Design review of a helical minibinder against DnaK suppressor protein

A phenylalanine in a loop stands out at this site on DnaK suppressor protein from Gammaproteobacteria, its aromatic ring set in a surface rich in glutamate and aspartate.

Target sequence: MLTQEQLLAMSEEDYMNDQQLEFFHNLLVNMKQEIREQIETAREEIGKIEYEADELDKASQEEERRLQLRFLDRQTKLLPKIDEALKRIEDGEFGFCEVTGEPITVPRLLARPTATLCAEEKIRQEQQERNYRDN

Starting design: SEEEEAALAEVREIMEEAERLLEEAESGGGDPREIKDEIQRLSNRAYIIAREFLDEDQKREVYKFLFDIRKELRRLMAQ

Here is the predicted structure of the unmutated complex.
Amino acid sequence: MLTQEQLLAMSEEDYMNDQQLEFFHNLLVNMKQEIREQIETAREEIGKIEYEADELDKASQEEERRLQLRFLDRQTKLLPKIDEALKRIEDGEFGFCEVTGEPITVPRLLARPTATLCAEEKIRQEQQERNYRDN
Amino acid sequence: SEEEEAALAEVREIMEEAERLLEEAESGGGDPREIKDEIQRLSNRAYIIAREFLDEDQKREVYKFLFDIRKELRRLMAQ
């Protein structure tokens, strides 16, 4: 299986060949498992906060609870995005912009494996959303 | 320029070959998996050429054409 260095060194003609797709599939599966573990750990930590009842500790416990709940919400929302990326690998769509068909690129996918838009299209959509809101 | 004209000609040849390979898959000729791999390799070569030598309208046409070919091949292989 490819290392990240080997992936980055591959010819652009090899973009999203079976070796690269296997790399990202394994990356996504590992991310999914790590996120599941983080969710479980966060739920355990929240349970411990509820167990430690003390008047002076309530404000500190509530702030820690809020941080853990925010983290839990963020991580939970990543799971369906990972499943969608895995489906895009199965469907032969992974690595290409869903709007333009342009390659997303390996560096962008390494930073954000769930990306479905090339950088140019992402920027264009963010500008349209800002312009619409300002009007 | 001579380089831009040669690049456009090469991209056209690539697009024509990808279309012939799709037609081969539609007729049941050849190994569908080998055809998929070759279309992907041709597409990647076209993307490299288009990025370096073609204007934005030409690049968009190339991207769209090859995207549609890959989509149709995927439909065929799912049957």

Every structure and binding outcome here comes from prediction, and none is measured. The binder has 79 residues and starts without a reliable pose on the target. Each mutant is made from the best design so far and compared with it, and substitutions always refer to the binder.

1. Under Ile48Ala + Leu73Val, predicted affinity for the target holds steady. Ala48, in helix 2, rests against target Glu12, while Val73, in helix 3, finds no lasting partner. Trimming these two hydrophobic side chains brings no evident benefit, and the starting design stays.

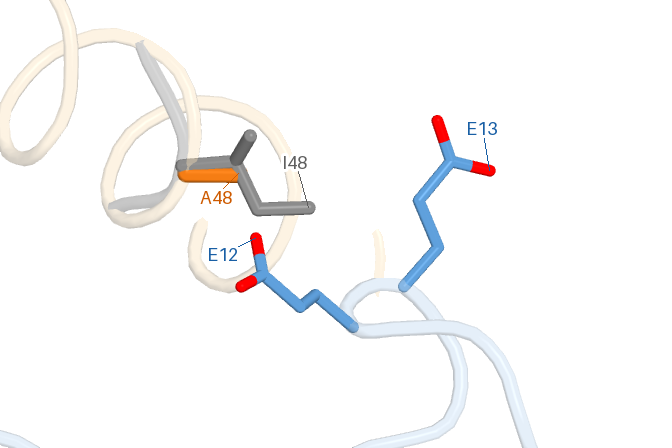
Ile48Ala near target Glu12 and Glu13, with the old side chain in gray, the new one in orange and target residues in blue. Each close-up shows one of several predicted models, with close polar atoms joined by dashes; a bond that most other predictions lack is treated as absent in the text.

2. Arg51Gly is a probable wash for modelled binding. Glycine removes a long, positive side chain from helix 2 and makes no consistent contact with the target. Simply deleting the arginine appears insufficient, and the substitution is dropped.

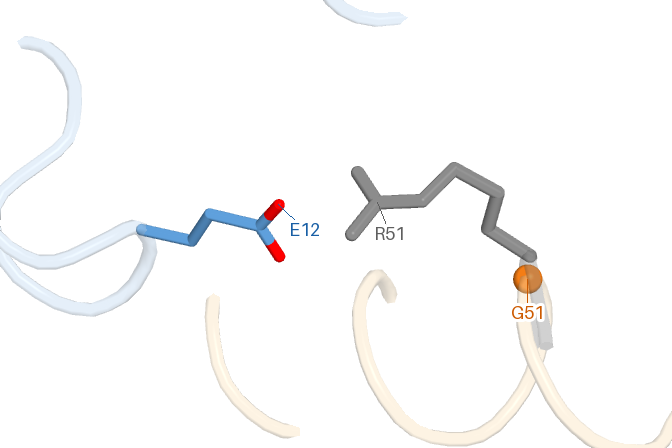
Arg51Gly, shown with target Glu12.

3. Computed affinity following Ile48Tyr turns out unchanged. Tyrosine offers helix 2 a ring for packing and a hydroxyl for hydrogen bonding, but the binder's placement remains uncertain, so neither can be assigned a partner. Ile48 stays.

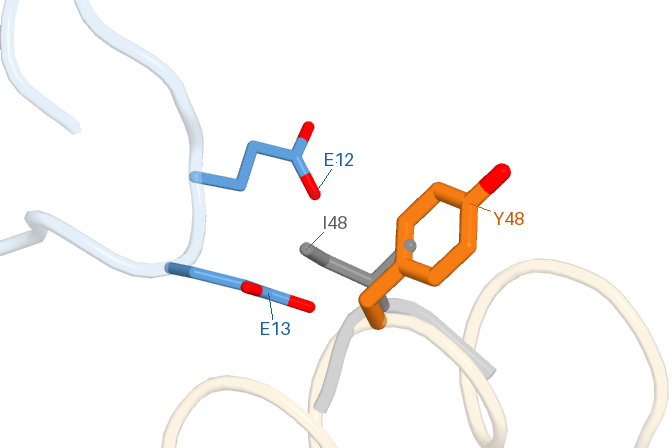
Ile48Tyr, shown with target Glu12 and Glu13.

4. Under Tyr47Phe, expected affinity stays level. The new phenylalanine in helix 2 lies against target Phe96 and Pro103, a reasonable setting for a nonpolar ring. That contact does not translate into a gain, and Tyr47 is retained.

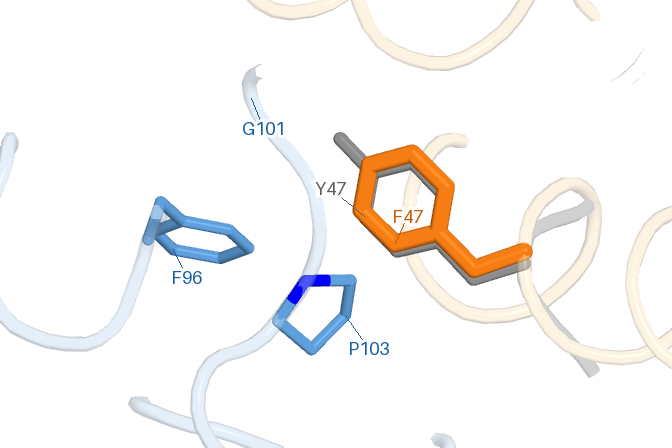
Tyr47Phe with target Phe96, Gly101 and Pro103.

5. Gln40Ser + Arg70Phe is a probable impairment to predicted binding. The pair shortens a polar side chain in helix 2 and trades a positive charge for a ring in helix 3. Neither parent nor mutant docks reliably, so contacts cannot explain the loss or assign it to one substitution. Both are discarded.

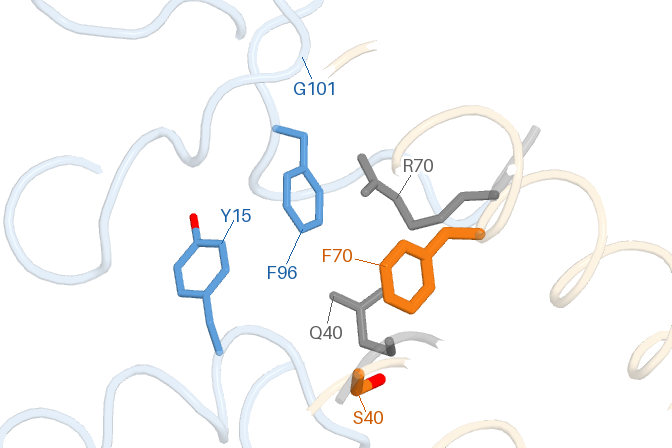
Gln40Ser + Arg70Phe with target Tyr15, Phe96 and Gly101.

6. Modelled affinity following Ile48Asn + Arg51His comes out about the same. Both new side chains in helix 2 can form hydrogen bonds, yet the binder still has no well-defined position on the target. The starting design remains in place.

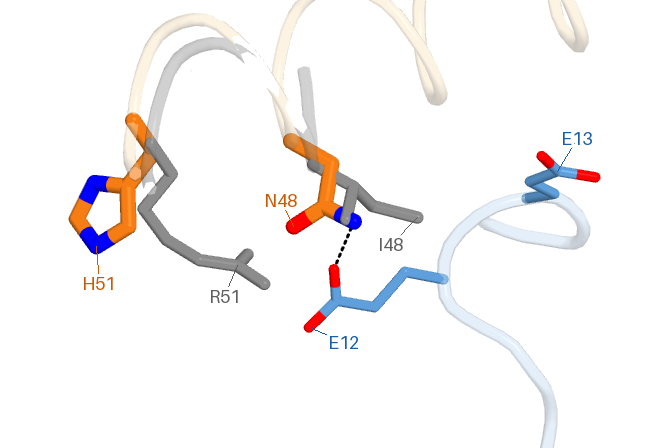
Ile48Asn + Arg51His with target Glu12 and Glu13.

7. Under Arg51Lys + Arg74Val, predicted affinity goes up sharply. The binder now takes a defined pose, with Lys51 in helix 2 forming a salt bridge to target Glu12 and Val74 in helix 3 sitting against target Asp91. Lysine preserves a charge suited to the acidic surface, and compact valine may fit where arginine is too bulky. Neither substitution is tested alone, so the credit belongs to the pair. This becomes the best design so far.

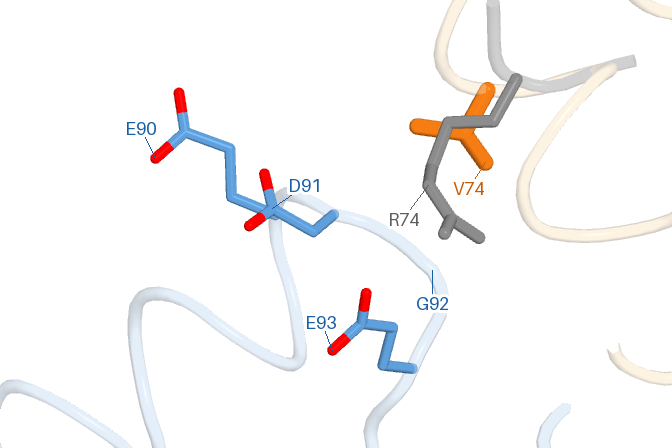
Arg74Val with target Glu90, Asp91, Gly92 and Glu93.

8. Tyr47Gly is predicted to be a wash. Helix 2 loses the ring that covers target Phe96 and Pro103, and glycine supplies no replacement contact. Elsewhere, binder Lys71 gains a salt bridge to target Glu93, which may offset the lost packing. The substitution is not kept.

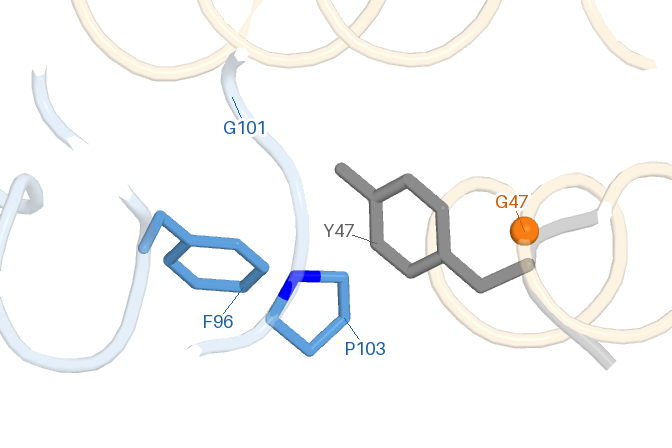
Tyr47Gly with target Phe96, Gly101 and Pro103.

9. Computed affinity following Arg70Glu turns out far lower. Arg70, in helix 3, lies against target Phe96, and with glutamate there the binder no longer docks convincingly. Arginine pairs well with aromatic rings, whereas a carboxylate is probably unwelcome beside the ring and the target's many acidic groups. Arg70 stays.

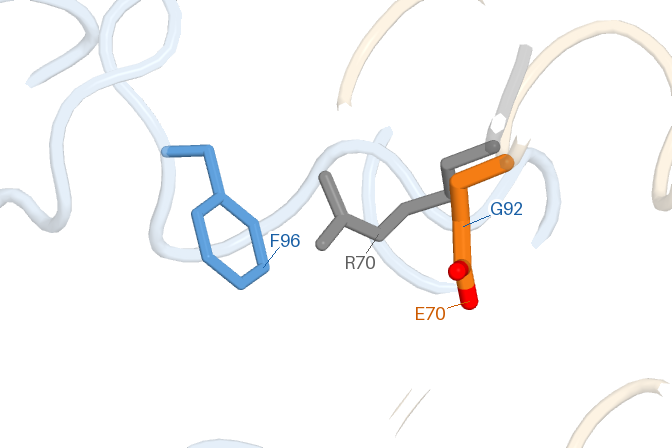
Arg70Glu with target Gly92 and Phe96.

10. Under Arg33Gln, modelled affinity goes up. A salt bridge from this helix 2 position to target Asp18 gives way to a glancing contact, while binder Arg60 gains packing against target Thr100. Losing a salt bridge does not itself explain a gain, though a small adjustment of the pose might. Gln33 is carried forward.

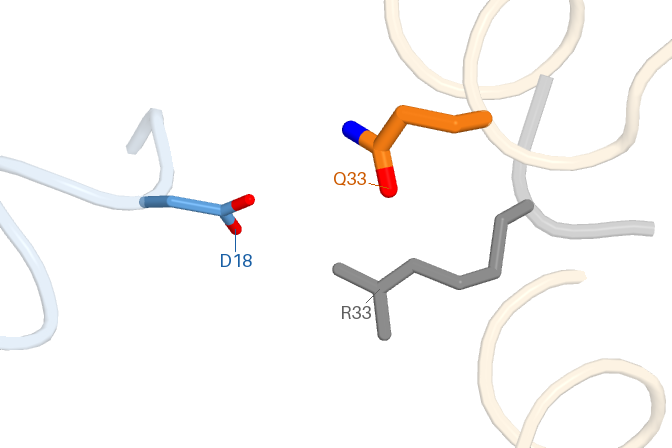
Arg33Gln, shown with target Asp18.

11. Gln40Asn is a probable improvement in predicted binding. Glutamine at this helix 2 position leans on target Asn17, whereas asparagine hydrogen-bonds to the backbone of target Tyr15. Being one methylene shorter seems to put the amide at a suitable distance from the loop's main chain. Asn40 joins the best design so far.

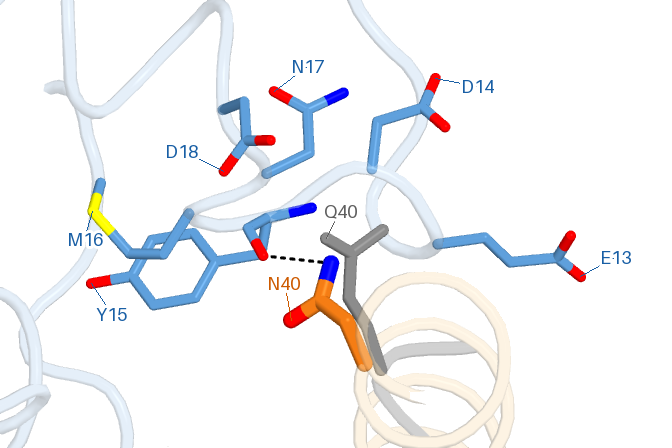
Gln40Asn with the target stretch from Glu13 to Asp18.

12. Expected affinity following Arg70Ser is much lower. Serine hydrogen-bonds to the backbone of target Gly92 but gives up the packing on target Phe96. Along helix 3, Tyr63 also loses target Pro103 and Phe67 loses target Gly101, although binder Asn40 picks up target Asn17. The long arginine apparently helps seat this whole face of the helix, and it is retained.

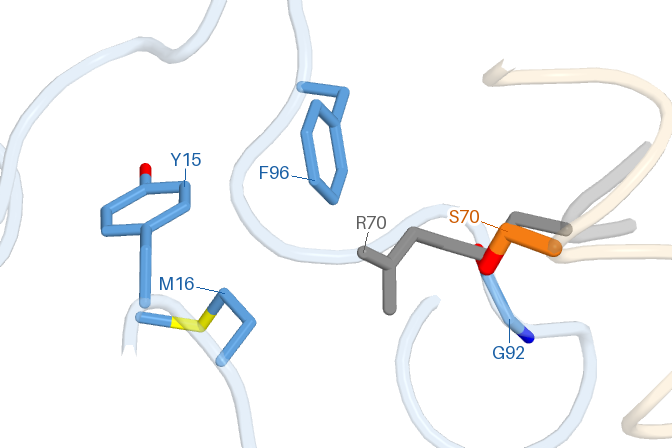
Arg70Ser with target Tyr15, Met16, Gly92 and Phe96.

13. Under Ile48Ala, computed affinity holds steady. Isoleucine presses against target Glu12, which alanine only grazes. This helix 2 contact between a hydrocarbon and an acidic residue seems to contribute little, in keeping with the earlier neutral results at this position. The best design so far keeps Ile48.

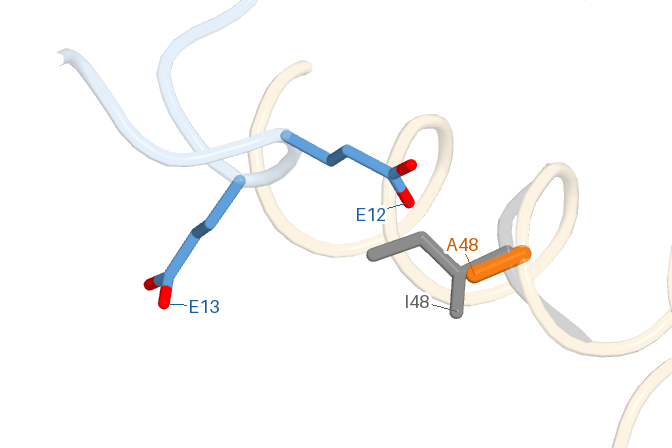
Ile48Ala with target Glu12 and Glu13.

14. Tyr63Lys is predicted to be a severe impairment. The tyrosine in helix 3 spans target Gly101, Glu102 and Pro103, while lysine engages only Glu102, through packing and a salt bridge. Binder Tyr47 shifts from target Phe96 to Glu102, and binder Phe67 loses target Gly101. A charge pair appears to be a poor replacement for a broad ring laid across this loop, and Tyr63 stays.

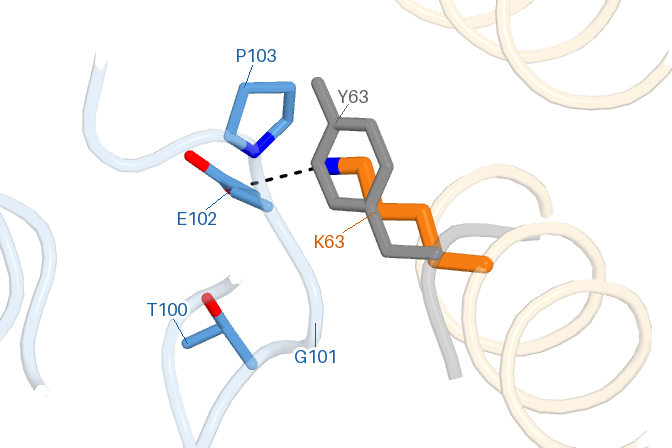
Tyr63Lys with target Thr100, Gly101, Glu102 and Pro103.

15. Modelled affinity following Glu13Ala turns out unchanged. This position in the binder's helix 1 has no persistent target contact with either side chain, which probably explains why removing the charge matters so little. The substitution is left out.

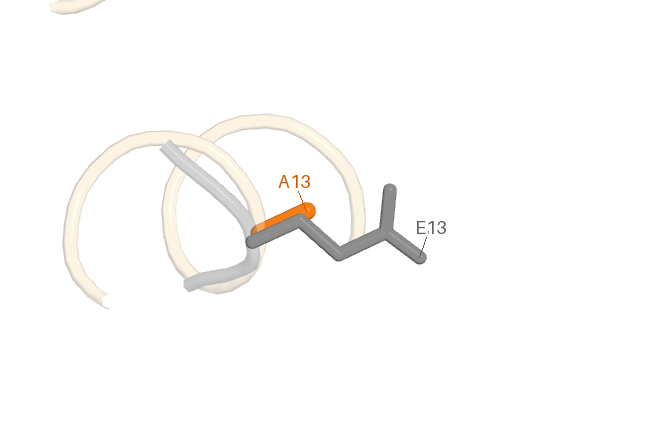
Glu13Ala on the binder, with no target residue close enough to draw.

16. Under Glu4Arg + Asp68Gly, predicted affinity stays about where it is. Neither position, in helix 1 and helix 3 respectively, engages the target before or after. The pair makes the binder more positive, but charge away from the interface seems to offer little even against an acidic site. Neither is kept.

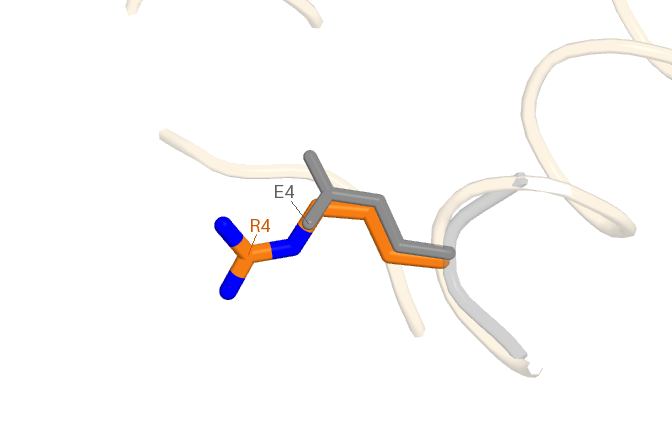
Glu4Arg, with no target residue near enough to show.

17. Ile48His + Arg70Val is a probable impairment to computed binding. His48 replaces packing on target Glu12 with a hydrogen bond, while Val70 loses target Phe96 and merely brushes Gly92. Binder Asn40 gains a hydrogen bond to the backbone of target Met16 and packing on Asn17, but binder Arg60 approaches the like charge of target Arg124. The other mutants make the loss of Arg70 the likelier cause, although this pair does not isolate it. Both are dropped.

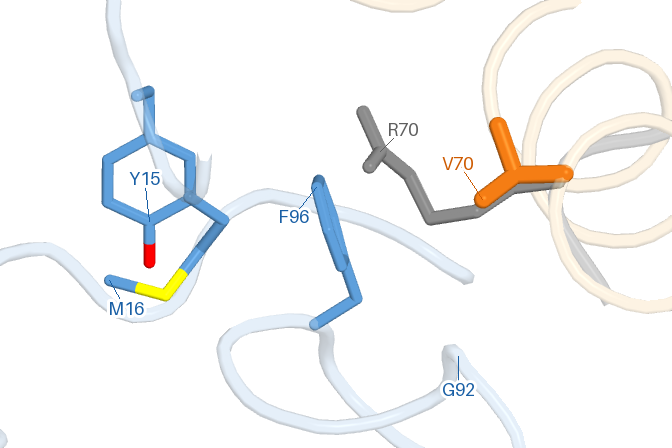
Arg70Val with target Tyr15, Met16, Gly92 and Phe96.

18. Expected affinity following Ile35Leu is unchanged. The substitution exchanges similar hydrophobic side chains in helix 2, and neither makes a sustained contact with the target. Ile35 is retained.

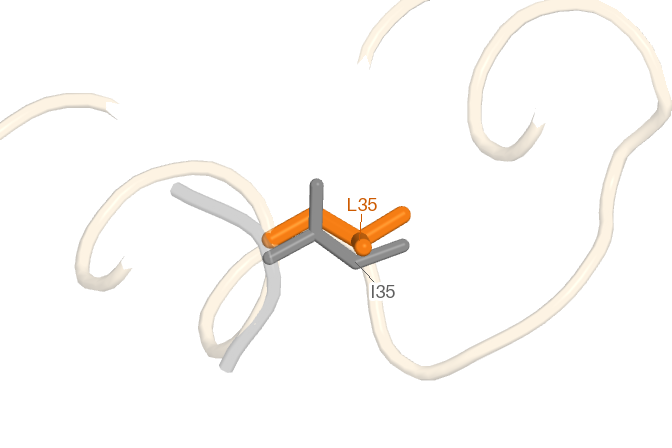
Ile35Leu, with no target residue close enough to draw.

The best design overall is mutant 11, which carries Arg33Gln + Gln40Asn + Arg51Lys + Arg74Val. It has a confidently modelled interface and is predicted to bind far better than the start.

Final design: SEEEEAALAEVREIMEEAERLLEEAESGGGDPQEIKDEINRLSNRAYIIAKEFLDEDQKREVYKFLFDIRKELVRLMAQ

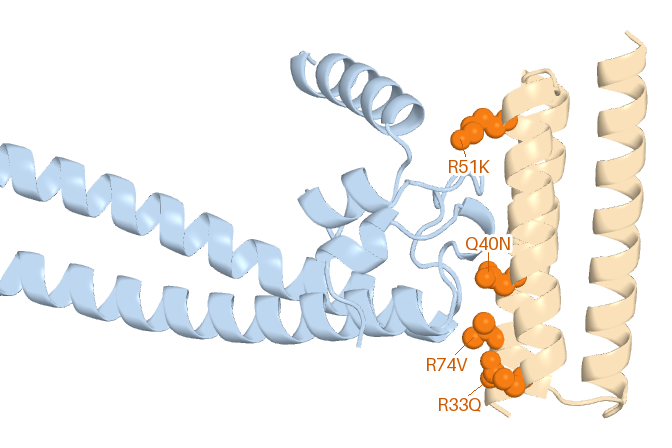
The whole final complex, with the target in pale blue, the binder in pale orange and side chains that differ from the start as orange spheres.

The predictions favor a binder that covers target Phe96 and the loop from Gly101 to Pro103 with large side chains from helix 3. The clearest preferences are for arginine at binder position 70, against the ring, and tyrosine at 63, across the loop. Binder Phe67 adds packing on target Glu93, Phe96 and Gly101, though it is never varied. Binder Tyr47 reaches the same patch from helix 2 but appears dispensable.

Lysine at binder position 51 and a compact valine at 74 are favored as a pair. In the final model, Val74 rests on target Asp91 and Gly92, while the Lys51 salt bridge is no longer evident. Along helix 2, neutral amides suit the target stretch from Glu13 to Asp18. Binder Asn40 hydrogen-bonds to the backbone of target Tyr15, the unvaried Asn44 to that of target Glu13 and Tyr15, and Gln33, in the final model, to target Asp18.

The predictions argue against shortening binder Arg70, reversing its charge, or trading the Tyr63 ring for lysine. They show little return from varying binder position 48 or the tested positions away from the interface. Acidic as the site is, an available salt bridge is a poor guide, and the models favor preserving the packing around target Phe96 and offering well-placed amides to the loop around target Tyr15.